# A nanobody against an autophagy-related protein

A phenylalanine on a strand near the N terminus of the target, an autophagy-related protein, offers its ring to the nanobody's CDR2 loop. The rest of the site mixes hydrophobic side chains with a run of lysines and an acidic loop.

Target sequence: MPFIQVIVEKAGKSDIPDIDKKKYLVPADLTVGQFVYVVRKRIKLGAEKAIFVFVKSTLPPTAAIMSALYEENKEEDGFLYMTYSGENTFGSH

Starting nanobody: QVQLVETGGGLVQPGGSLKLSCAASGSTISSLVMGWYRQAPGKQRELVATMAPDGSTSSEDSVKGRFTISRDNAKNTVYLQMNSLKPEDTAVYYCNAFREDISDDDYWGQGTQVTVSS

Predicted starting complex, target first:
């Protein structure tokens, strides 16, 4: 399996910039941290600004493999849904 | 504006084969993410198989090894070869397309019925 499908949306109340591209084909072996870098570049986020990327309100480990996340969390429409925010309001332990 | 038309559905016995076609117009299929979805009565529409613009493919586990997505760029057409059909494959099959490089809505065909029954 060479790729997975991902939808990325902004968490509603965050002041972080909107994303202009929501649908991604992502290499199956990409890590979460590598994908977060893609999202940073797409929203042109300044290097000093924090970004947090969630699946079902949980912050996945940066070393996690995107295809594993996809298989566990994909919806019937064939997409893994992720949300991004400038605030870590959902994911602290 | 992309338009998609599915053909090739029909009635087939369990274990049989069908090949679906999706003819596209308004854009070249090599610039689109092309997909096949299906919807059985009373169920949500589900992804079956996807083809990226570069021609690489992925399919759902429930159809893996039985269904193959392919394309003919000269005819601007995407196919779904369905083998070893089972009654649970009975559904309306839809062709879908979206542009990876811009944020716009998906394009959908009107669907073609596949019925697998004795």
């Amino acid at each position: 399996m060479p790729f997975i499908q991902v939808i990325v949306e902004k968490a509603g109340k965050s002041d972080i910039p909107d994303i202009d591209k929501k649908k991604y084909l992502v290499p199956a072996d990409l890590t979460v941290g590598q994908f977060v870098y893609v999202v940073r570049k797409r929203i042109k986020l300044g290097a000093e600004k924090a970004i947090f990327v969630f699946v079902k309100s949980t912050l996945p480990p940066t070393a996690a493999i995107m295809s594993a996340l996809y298989e566990e969390n994909k919806e019937e429409d064939g997409f893994l849904y992720m949300t991004y925010s400038g605030e870590n309001t959902f994911g602290s332990h | 504006q992309v338009q998609l038309v599915e053909t090739g559905g029909g009635l087939v016995q369990p274990g049989g084969s069908l090949k679906l076609s999706c003819a596209a117009s308004g854009s070249t299929i090599s610039s689109l993410v092309m997909g096949w979805y299906r919807q059985a009565p009373g169920k949500q529409r589900e992804l079956v198989a996807t083809m990226a613009p570069d021609g690489s493919t992925s399919s759902e586990d429930s159809v893996k090894g039985r269904f193959t997505i392919s394309r003919d760029n000269a005819k601007n057409t995407v196919y779904l070869q369905m083998n070893s059909l089972k009654p649970e494959d009975t559904a309306v099959y839809y062709c879908n397309a979206f542009r990876e490089d811009i944020s716009d809505d998906d394009y959908w065909g009107q669907g073609t019925q596949v019925t697998v029954s004795s």

Every structure here, and every gain, loss or tie in binding, is a computational estimate rather than a measurement. Numbering is sequential along each chain and follows no antibody scheme.

At the start, the binder's Thr50, Ala52, Ser56 and Ser58 surround that ring, target Phe3. Val33 in CDR1 and Glu100 in CDR3 rest on target Leu25. Also in CDR3, Phe98 lies against target Lys23 and Phe79, and Asp106 pairs with the same lysine. Framework residues Tyr37, Leu47 and Glu60 hold the target loop around Lys74, Glu76 and Asp77. Each design is made from the best so far, which we call the parent.

## Design 1

Incorporating threonine in place of Ser58 and arginine in place of Ser103 is predicted to reduce affinity sharply. In the parent, Ser58 touches target Phe3, while Ser103 grazes target Asp20 and Lys21. The variant finds no reliable pose. An arginine could be unwelcome near the target's lysines, but we cannot separate the two substitutions.

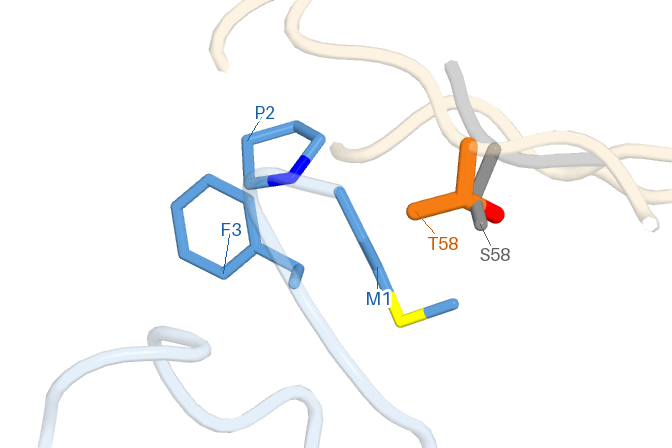
Threonine in place of Ser58 near target Met1, Pro2 and Phe3, with the old side chain gray, the new one orange and target residues blue. Here and below, any dashes link polar atoms that lie close in one sampled model; the description keeps to bonds found in a majority of the models.

## Design 2

Were the binder to take on glycine in place of Ala52 and tryptophan in place of Phe98, the expected result would be improved binding. Trp98 keeps the contacts with target Lys23 and Phe79, extends to Tyr24 and Gln5, and hydrogen-bonds to that glutamine. Gly52 largely lets go of target Phe3. The indole, with more surface than a phenyl ring and an NH to donate, is a plausible explanation, though it is not tested alone. This design becomes the parent.

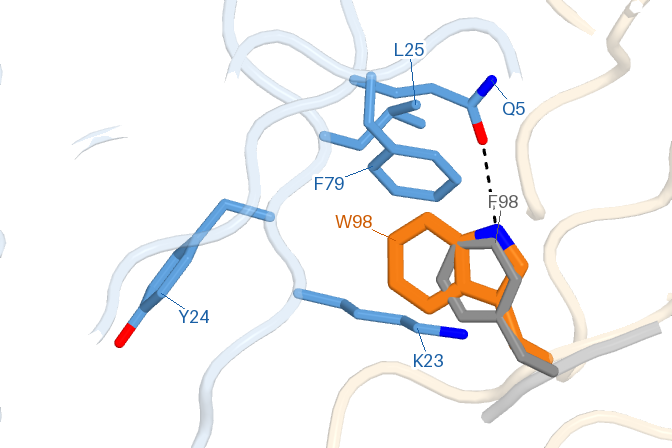
Tryptophan in place of Phe98 among target Gln5, Lys23, Tyr24 and Phe79.

## Design 3

Carrying leucine in place of Gly52 and valine in place of Ser58, the binder is predicted to bind less well than the parent. Leu52 reaches target Pro2 and Phe3, but position 58 shifts from Phe3 to target Met1, and the binder's Thr50 and Ser56 also leave the ring. The leucine seems to gain its contact at its neighbors' expense.

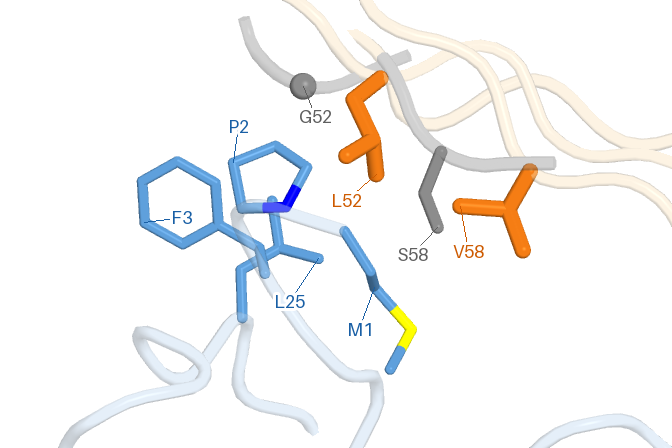
Leucine in place of Gly52 and valine in place of Ser58, by target Met1, Pro2 and Phe3.

## Design 4

Here we model aspartate in place of Glu100, and it appears to leave binding about the same. The shorter acid still rests on target Leu25 and hydrogen-bonds to its backbone, so the extra methylene seems dispensable. An added backbone hydrogen bond to target Lys21 brings no clear benefit, and the parent keeps glutamate.

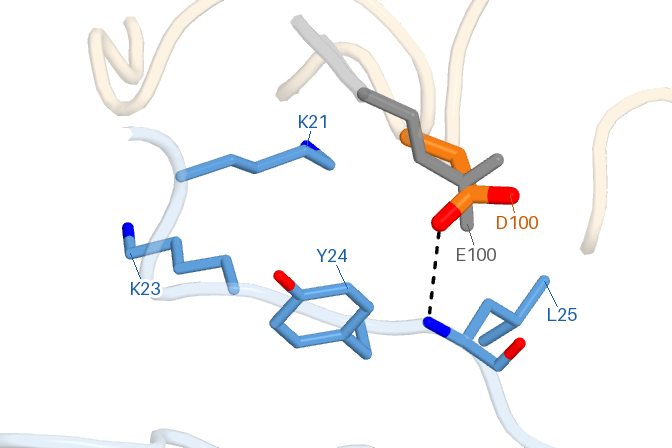
Aspartate in place of Glu100 beside target Lys21 and Leu25.

## Design 5

For isoleucine in place of Val33 and glutamate in place of Ser58, the computed result is weaker binding. Ile33 meets target Leu25 as valine does. Glu58 trades target Phe3 for Met1, hydrogen-bonding to its backbone, and the binder's Ser56 loses Phe3 too. The new polar contact may be poor compensation for uncovering the ring.

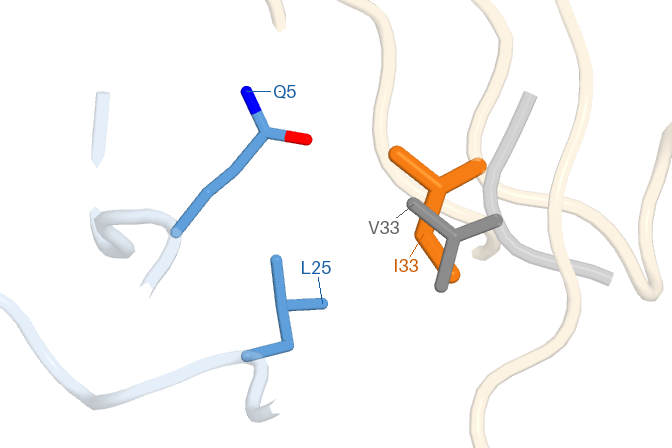
Isoleucine in place of Val33 with target Gln5 and Leu25.

## Design 6

Incorporating tyrosine in place of Met51 and tryptophan in place of Glu100 is expected to reduce affinity greatly. Met51 only brushes target Phe3, and Tyr51 makes no lasting contact. Trp100 stays on target Leu25 but forfeits the hydrogen bond to its backbone. The binder's Thr50, Ser56 and Ser58 all leave Phe3 as its Asp54 moves in, so either loop could be responsible.

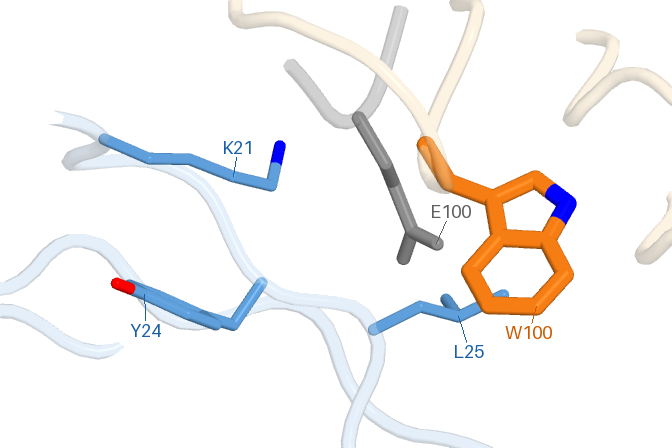
Tryptophan in place of Glu100 near target Lys21, Tyr24 and Leu25.

## Design 7

Were the binder to take on leucine in place of both Asp101 and Ile102, we would expect a large loss of binding. Both original residues skim target Lys21, and Asp101 also approaches target Arg42. No dependable pose emerges. Removing an acid from such basic surroundings may be costly, but these faint contacts do not explain so large a drop.

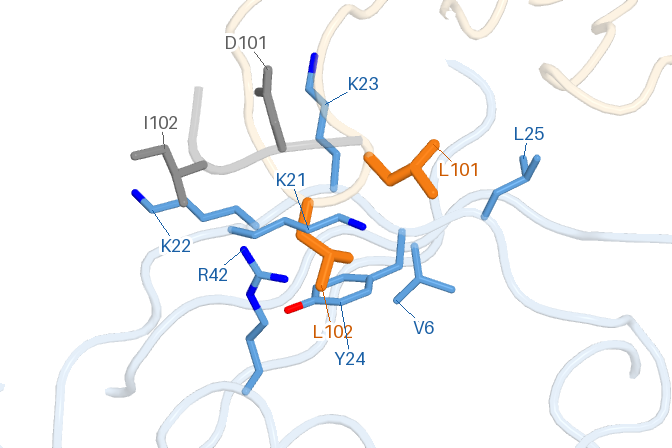
Leucine in place of Asp101 and Ile102, overlaid on the parent's pose near target Lys21 and Arg42.

## Design 8

Carrying valine in place of Ser58 and glutamine in place of Trp98, the binder is severely impaired in predicted binding and cannot be placed with confidence. Glutamine can hydrogen-bond, but it lacks the broad face that tryptophan lays against target Gln5, Lys23, Tyr24 and Phe79. The substitution beside target Phe3 may add to the damage.

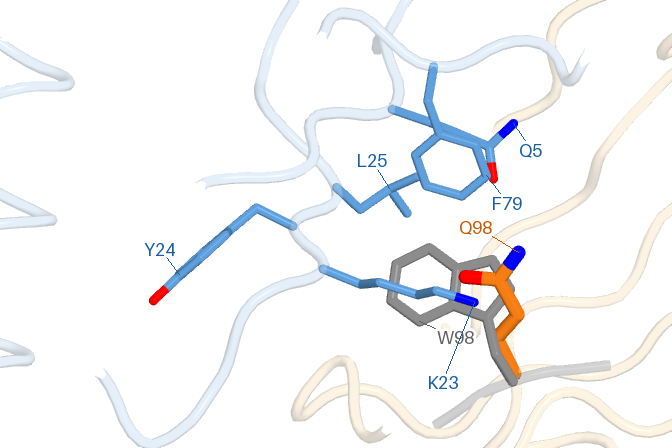
Glutamine in place of Trp98, overlaid on the parent's pose among target Gln5, Lys23, Tyr24 and Phe79.

## Design 9

This model has proline in place of Gly52 and asparagine in place of Ser58, and the pair appears to impair binding. Pro52 settles against target Phe3 and Leu25, which glycine hardly reaches, while Asn58 moves from Phe3 to target Met1. The binder's Asp54 gains the ring, but its Thr50 and Ser56 lose it. As in design 3, bulk at 52 may be displacing the loop.

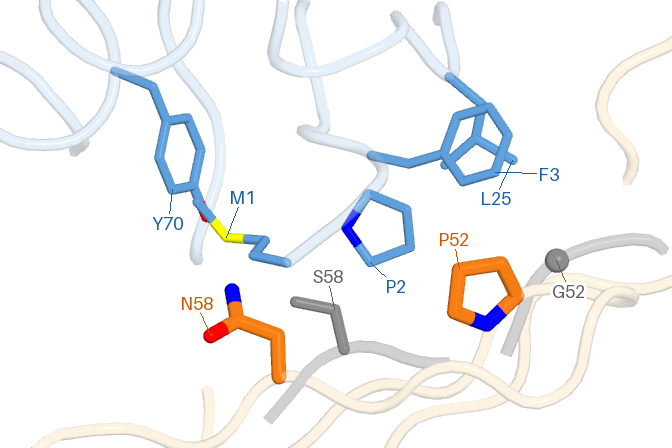
Proline in place of Gly52 and asparagine in place of Ser58, by target Met1, Phe3 and Leu25.

## Design 10

Alanine in place of Val33, with leucine in place of Ile102, gives much weaker computed binding and no trustworthy pose. Alanine is probably too short to cover target Leu25 as valine does. However, Leu102, at a position that only grazes target Lys21, also features in design 7, so it remains a suspect.

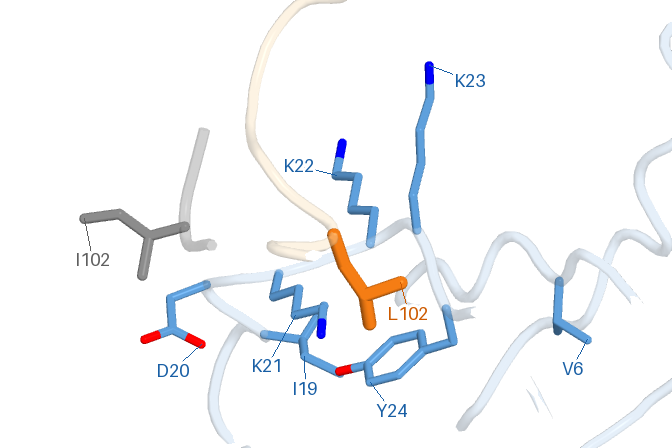
Leucine in place of Ile102, overlaid on the parent's pose near target Asp20, Lys21 and Lys22.

## Design 11

Incorporating isoleucine in place of Ser58 is predicted to boost affinity. Ile58 keeps target Phe3 and adds Pro2, nonpolar rings that should suit a hydrocarbon better than a hydroxyl. Target Gln5 meanwhile transfers its hydrogen bond and packing from the binder's Trp98 to Thr50. As the only substitution, isoleucine earns the credit, and this design becomes the parent.

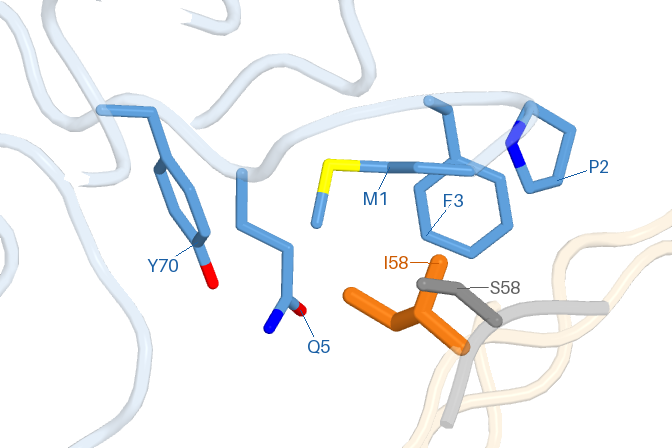
Isoleucine in place of Ser58 with target Pro2, Phe3 and Gln5.

## Design 12

Were the binder to take on asparagine in place of both Ser56 and Ile58, the predicted result would be a loss of binding. Asn56 preserves serine's contacts with target Pro2 and Phe3. Asn58 exchanges Pro2 for target Met1 and hydrogen-bonds to the Phe3 backbone, while target Gln5 returns to the binder's Trp98. The added hydrogen bond apparently cannot replace isoleucine's nonpolar fit.

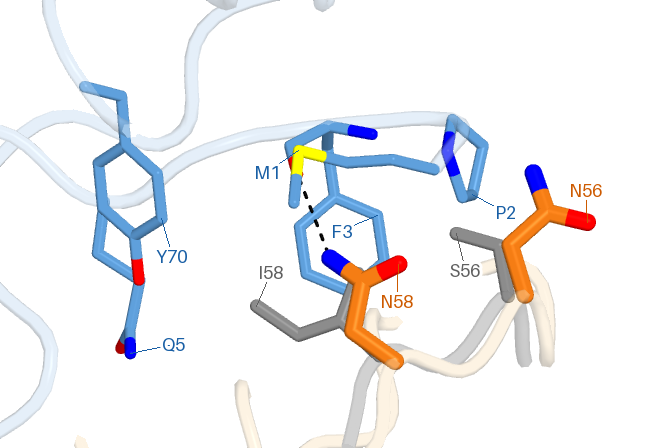
Asparagine in place of Ser56 and Ile58, by target Met1, Pro2 and Phe3.

## Design 13

Carrying serine in place of Gly52 and tryptophan in place of Ser56, the binder falls far below the parent in modeled binding. Ser52 only brushes target Leu25, and Trp56 finds no partners beyond target Pro2 and Phe3. Elsewhere in the binder, Thr50 loses Phe3, Ile58 loses Pro2, and Glu60 loses its salt bridge to target Lys74. Crowding in CDR2 may be shifting the whole nanobody.

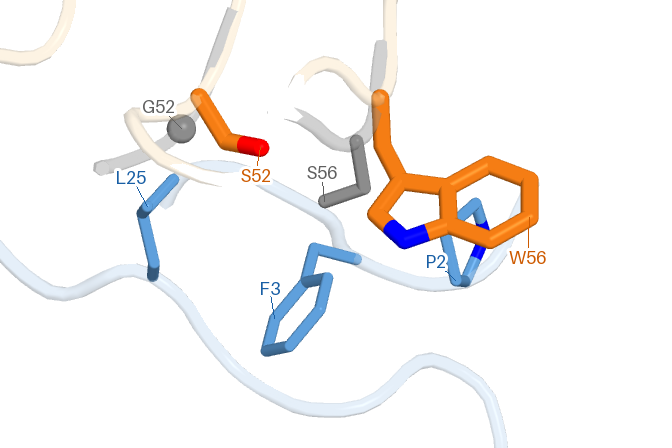
Serine in place of Gly52 and tryptophan in place of Ser56, by target Pro2, Phe3 and Leu25.

## Design 14

Modeled here are leucine in place of Gly52 and serine in place of Ile58, which appear to impair binding greatly. Leu52 spreads over target Met1, Pro2 and Phe3, while Ser58 is left with Met1 alone. The binder's Thr50 also slides to Met1, away from target Phe3 and Gln5. This probably compounds crowding at 52 with the loss of a useful isoleucine.

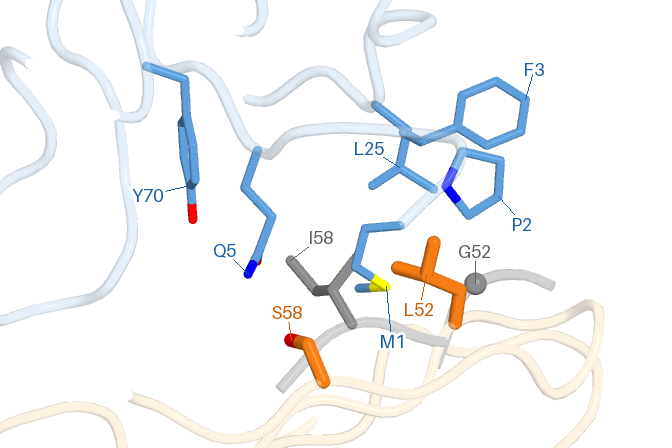
Leucine in place of Gly52 and serine in place of Ile58, by target Met1, Pro2 and Phe3.

## Design 15

For alanine in place of Gly52 and proline in place of Ile102, the computed result is tighter binding. The restored methyl rests on target Phe3 without dislodging its neighbors. Pro102 gives up a faint contact with target Asp20, but the adjacent Asp101 now forms a salt bridge with target Arg42, perhaps because proline steadies CDR3. Either substitution could supply the gain, and both pass into the new parent.

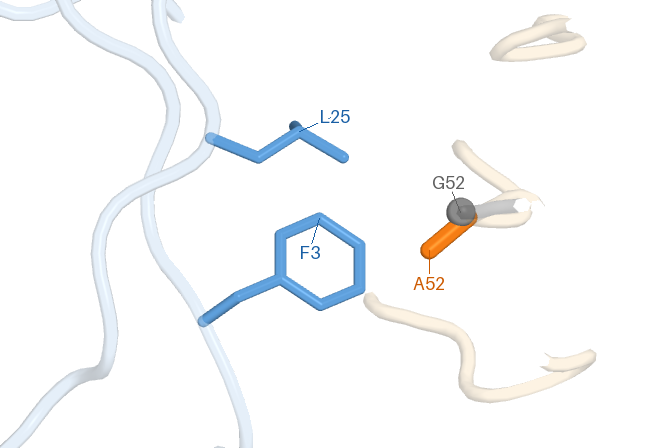
Alanine in place of Gly52 beside target Phe3 and Leu25.

## Design 16

Incorporating tryptophan in place of Ile58 is predicted to cut affinity steeply. The indole keeps target Phe3 and reaches Met1 and Tyr70, but abandons Pro2. The binder also loses the hydrogen bond from Thr50 to target Gln5 and the salt bridge from Glu60 to target Lys74. Size seems to matter here as well as hydrophobicity.

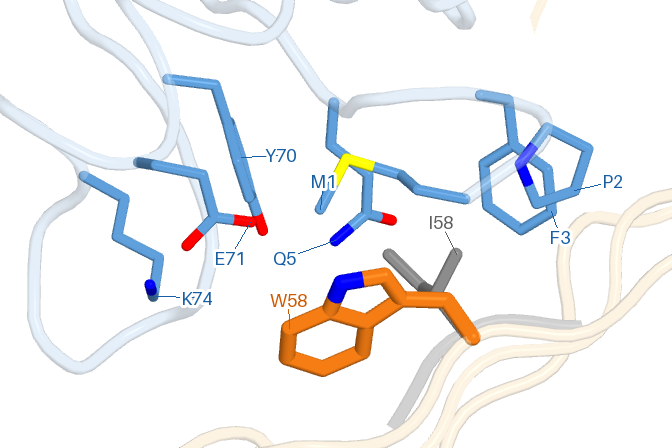
Tryptophan in place of Ile58 among target Met1, Phe3, Tyr70 and Lys74.

## Design 17

Were the binder to take on aspartate in place of Glu100 and serine in place of Pro102, we would expect essentially no change in binding. Asp100 retains glutamate's salt bridge to target Lys21 and its hydrogen bond to the target Leu25 backbone. Ser102 just reaches Lys21. The bridge from the binder's Asp101 to target Arg42 disappears, suggesting that it is minor or compensated for. The parent stands.

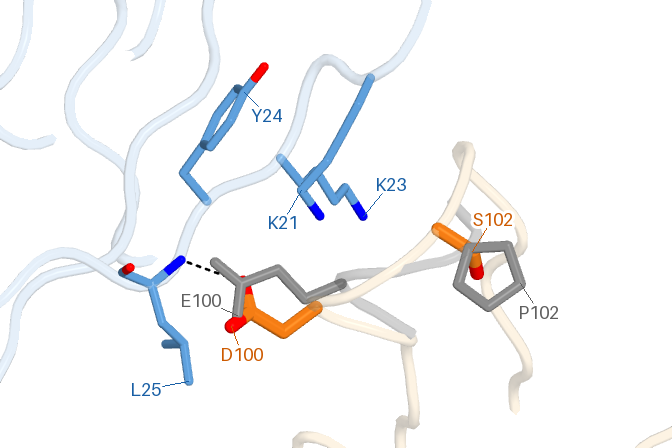
Aspartate in place of Glu100 and serine in place of Pro102, by target Lys21 and Leu25.

## Design 18

Carrying arginine in place of Thr57 and valine in place of Glu100, the binder is predicted to bind more weakly than the parent. Position 57 remains at the fringe of target Pro2 and Phe3. Val100 makes only a backbone hydrogen bond to target Lys21, losing the salt bridge and the hold on target Leu25. The missing carboxylate is the likelier cause, though arginine may contribute.

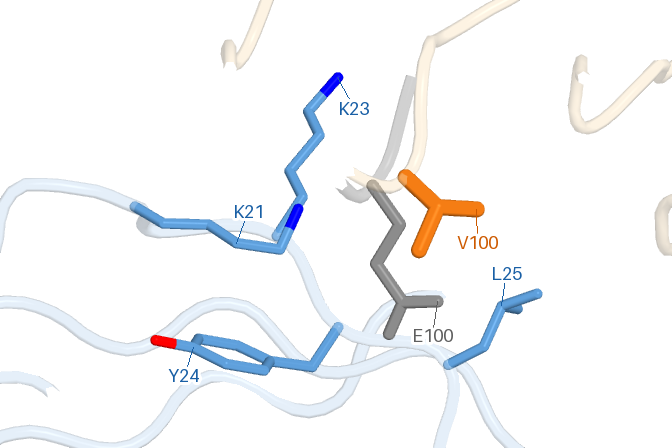
Valine in place of Glu100 near target Lys21 and Leu25.

## Design 19

Here we model aspartate in place of Thr57 and valine in place of Trp98, and binding appears to suffer badly, with no convincing pose. Valine is presumably too small to span target Lys23, Tyr24, Leu25 and Phe79 as the indole does. Asp57 also brings a charge near target Pro2 and Phe3, which may carry its own cost.

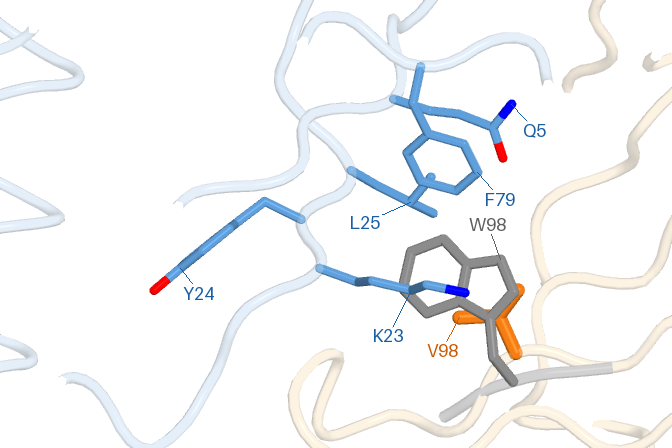
Valine in place of Trp98, overlaid on the parent's pose among target Lys23, Tyr24, Leu25 and Phe79.

## What this target wants

The best overall is design 15: QVQLVETGGGLVQPGGSLKLSCAASGSTISSLVMGWYRQAPGKQRELVATMAPDGSTISEDSVKGRFTISRDNAKNTVYLQMNSLKPEDTAVYYCNAWREDPSDDDYWGQGTQVTVSS

It differs from the start by Ile58, Trp98 and Pro102, with position 52 back at alanine. Its predicted binding is far better, and its interface is modeled with confidence.

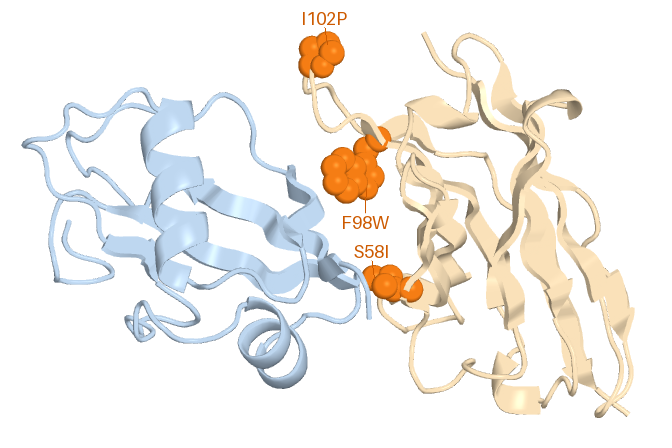
The final complex, with the target pale blue, the binder pale orange and side chains that differ from the start as orange spheres.

The predictions favor a close, uncrowded fit around target Pro2 and Phe3. On the binder, that means isoleucine at 58, alanine or glycine at 52, a small Ser56, and Thr50 reaching both the ring and target Gln5. Serine and tryptophan at 58 each do worse than isoleucine. Designs with anything larger than alanine at 52 also lose, though always alongside another substitution. A drift of CDR2 contacts toward target Met1 is a recurring warning sign.

In CDR3, they favor a broad aromatic at 98 over target Lys23, Tyr24, Leu25 and Phe79, and an acid of either length at 100 to engage target Lys21 and the Leu25 backbone. Proline or serine is tolerated at 102, whereas both designs with leucine there fare poorly. The best design also keeps Val33 on target Leu25, Asp101 and Asp106 paired with target Arg42 and Lys23, and its framework against the target loop from Lys74 to Asp77. The models argue against stripping the ring from 98, removing the CDR3 acids, or adding bulk that wins one contact by pushing its neighbors off target Phe3.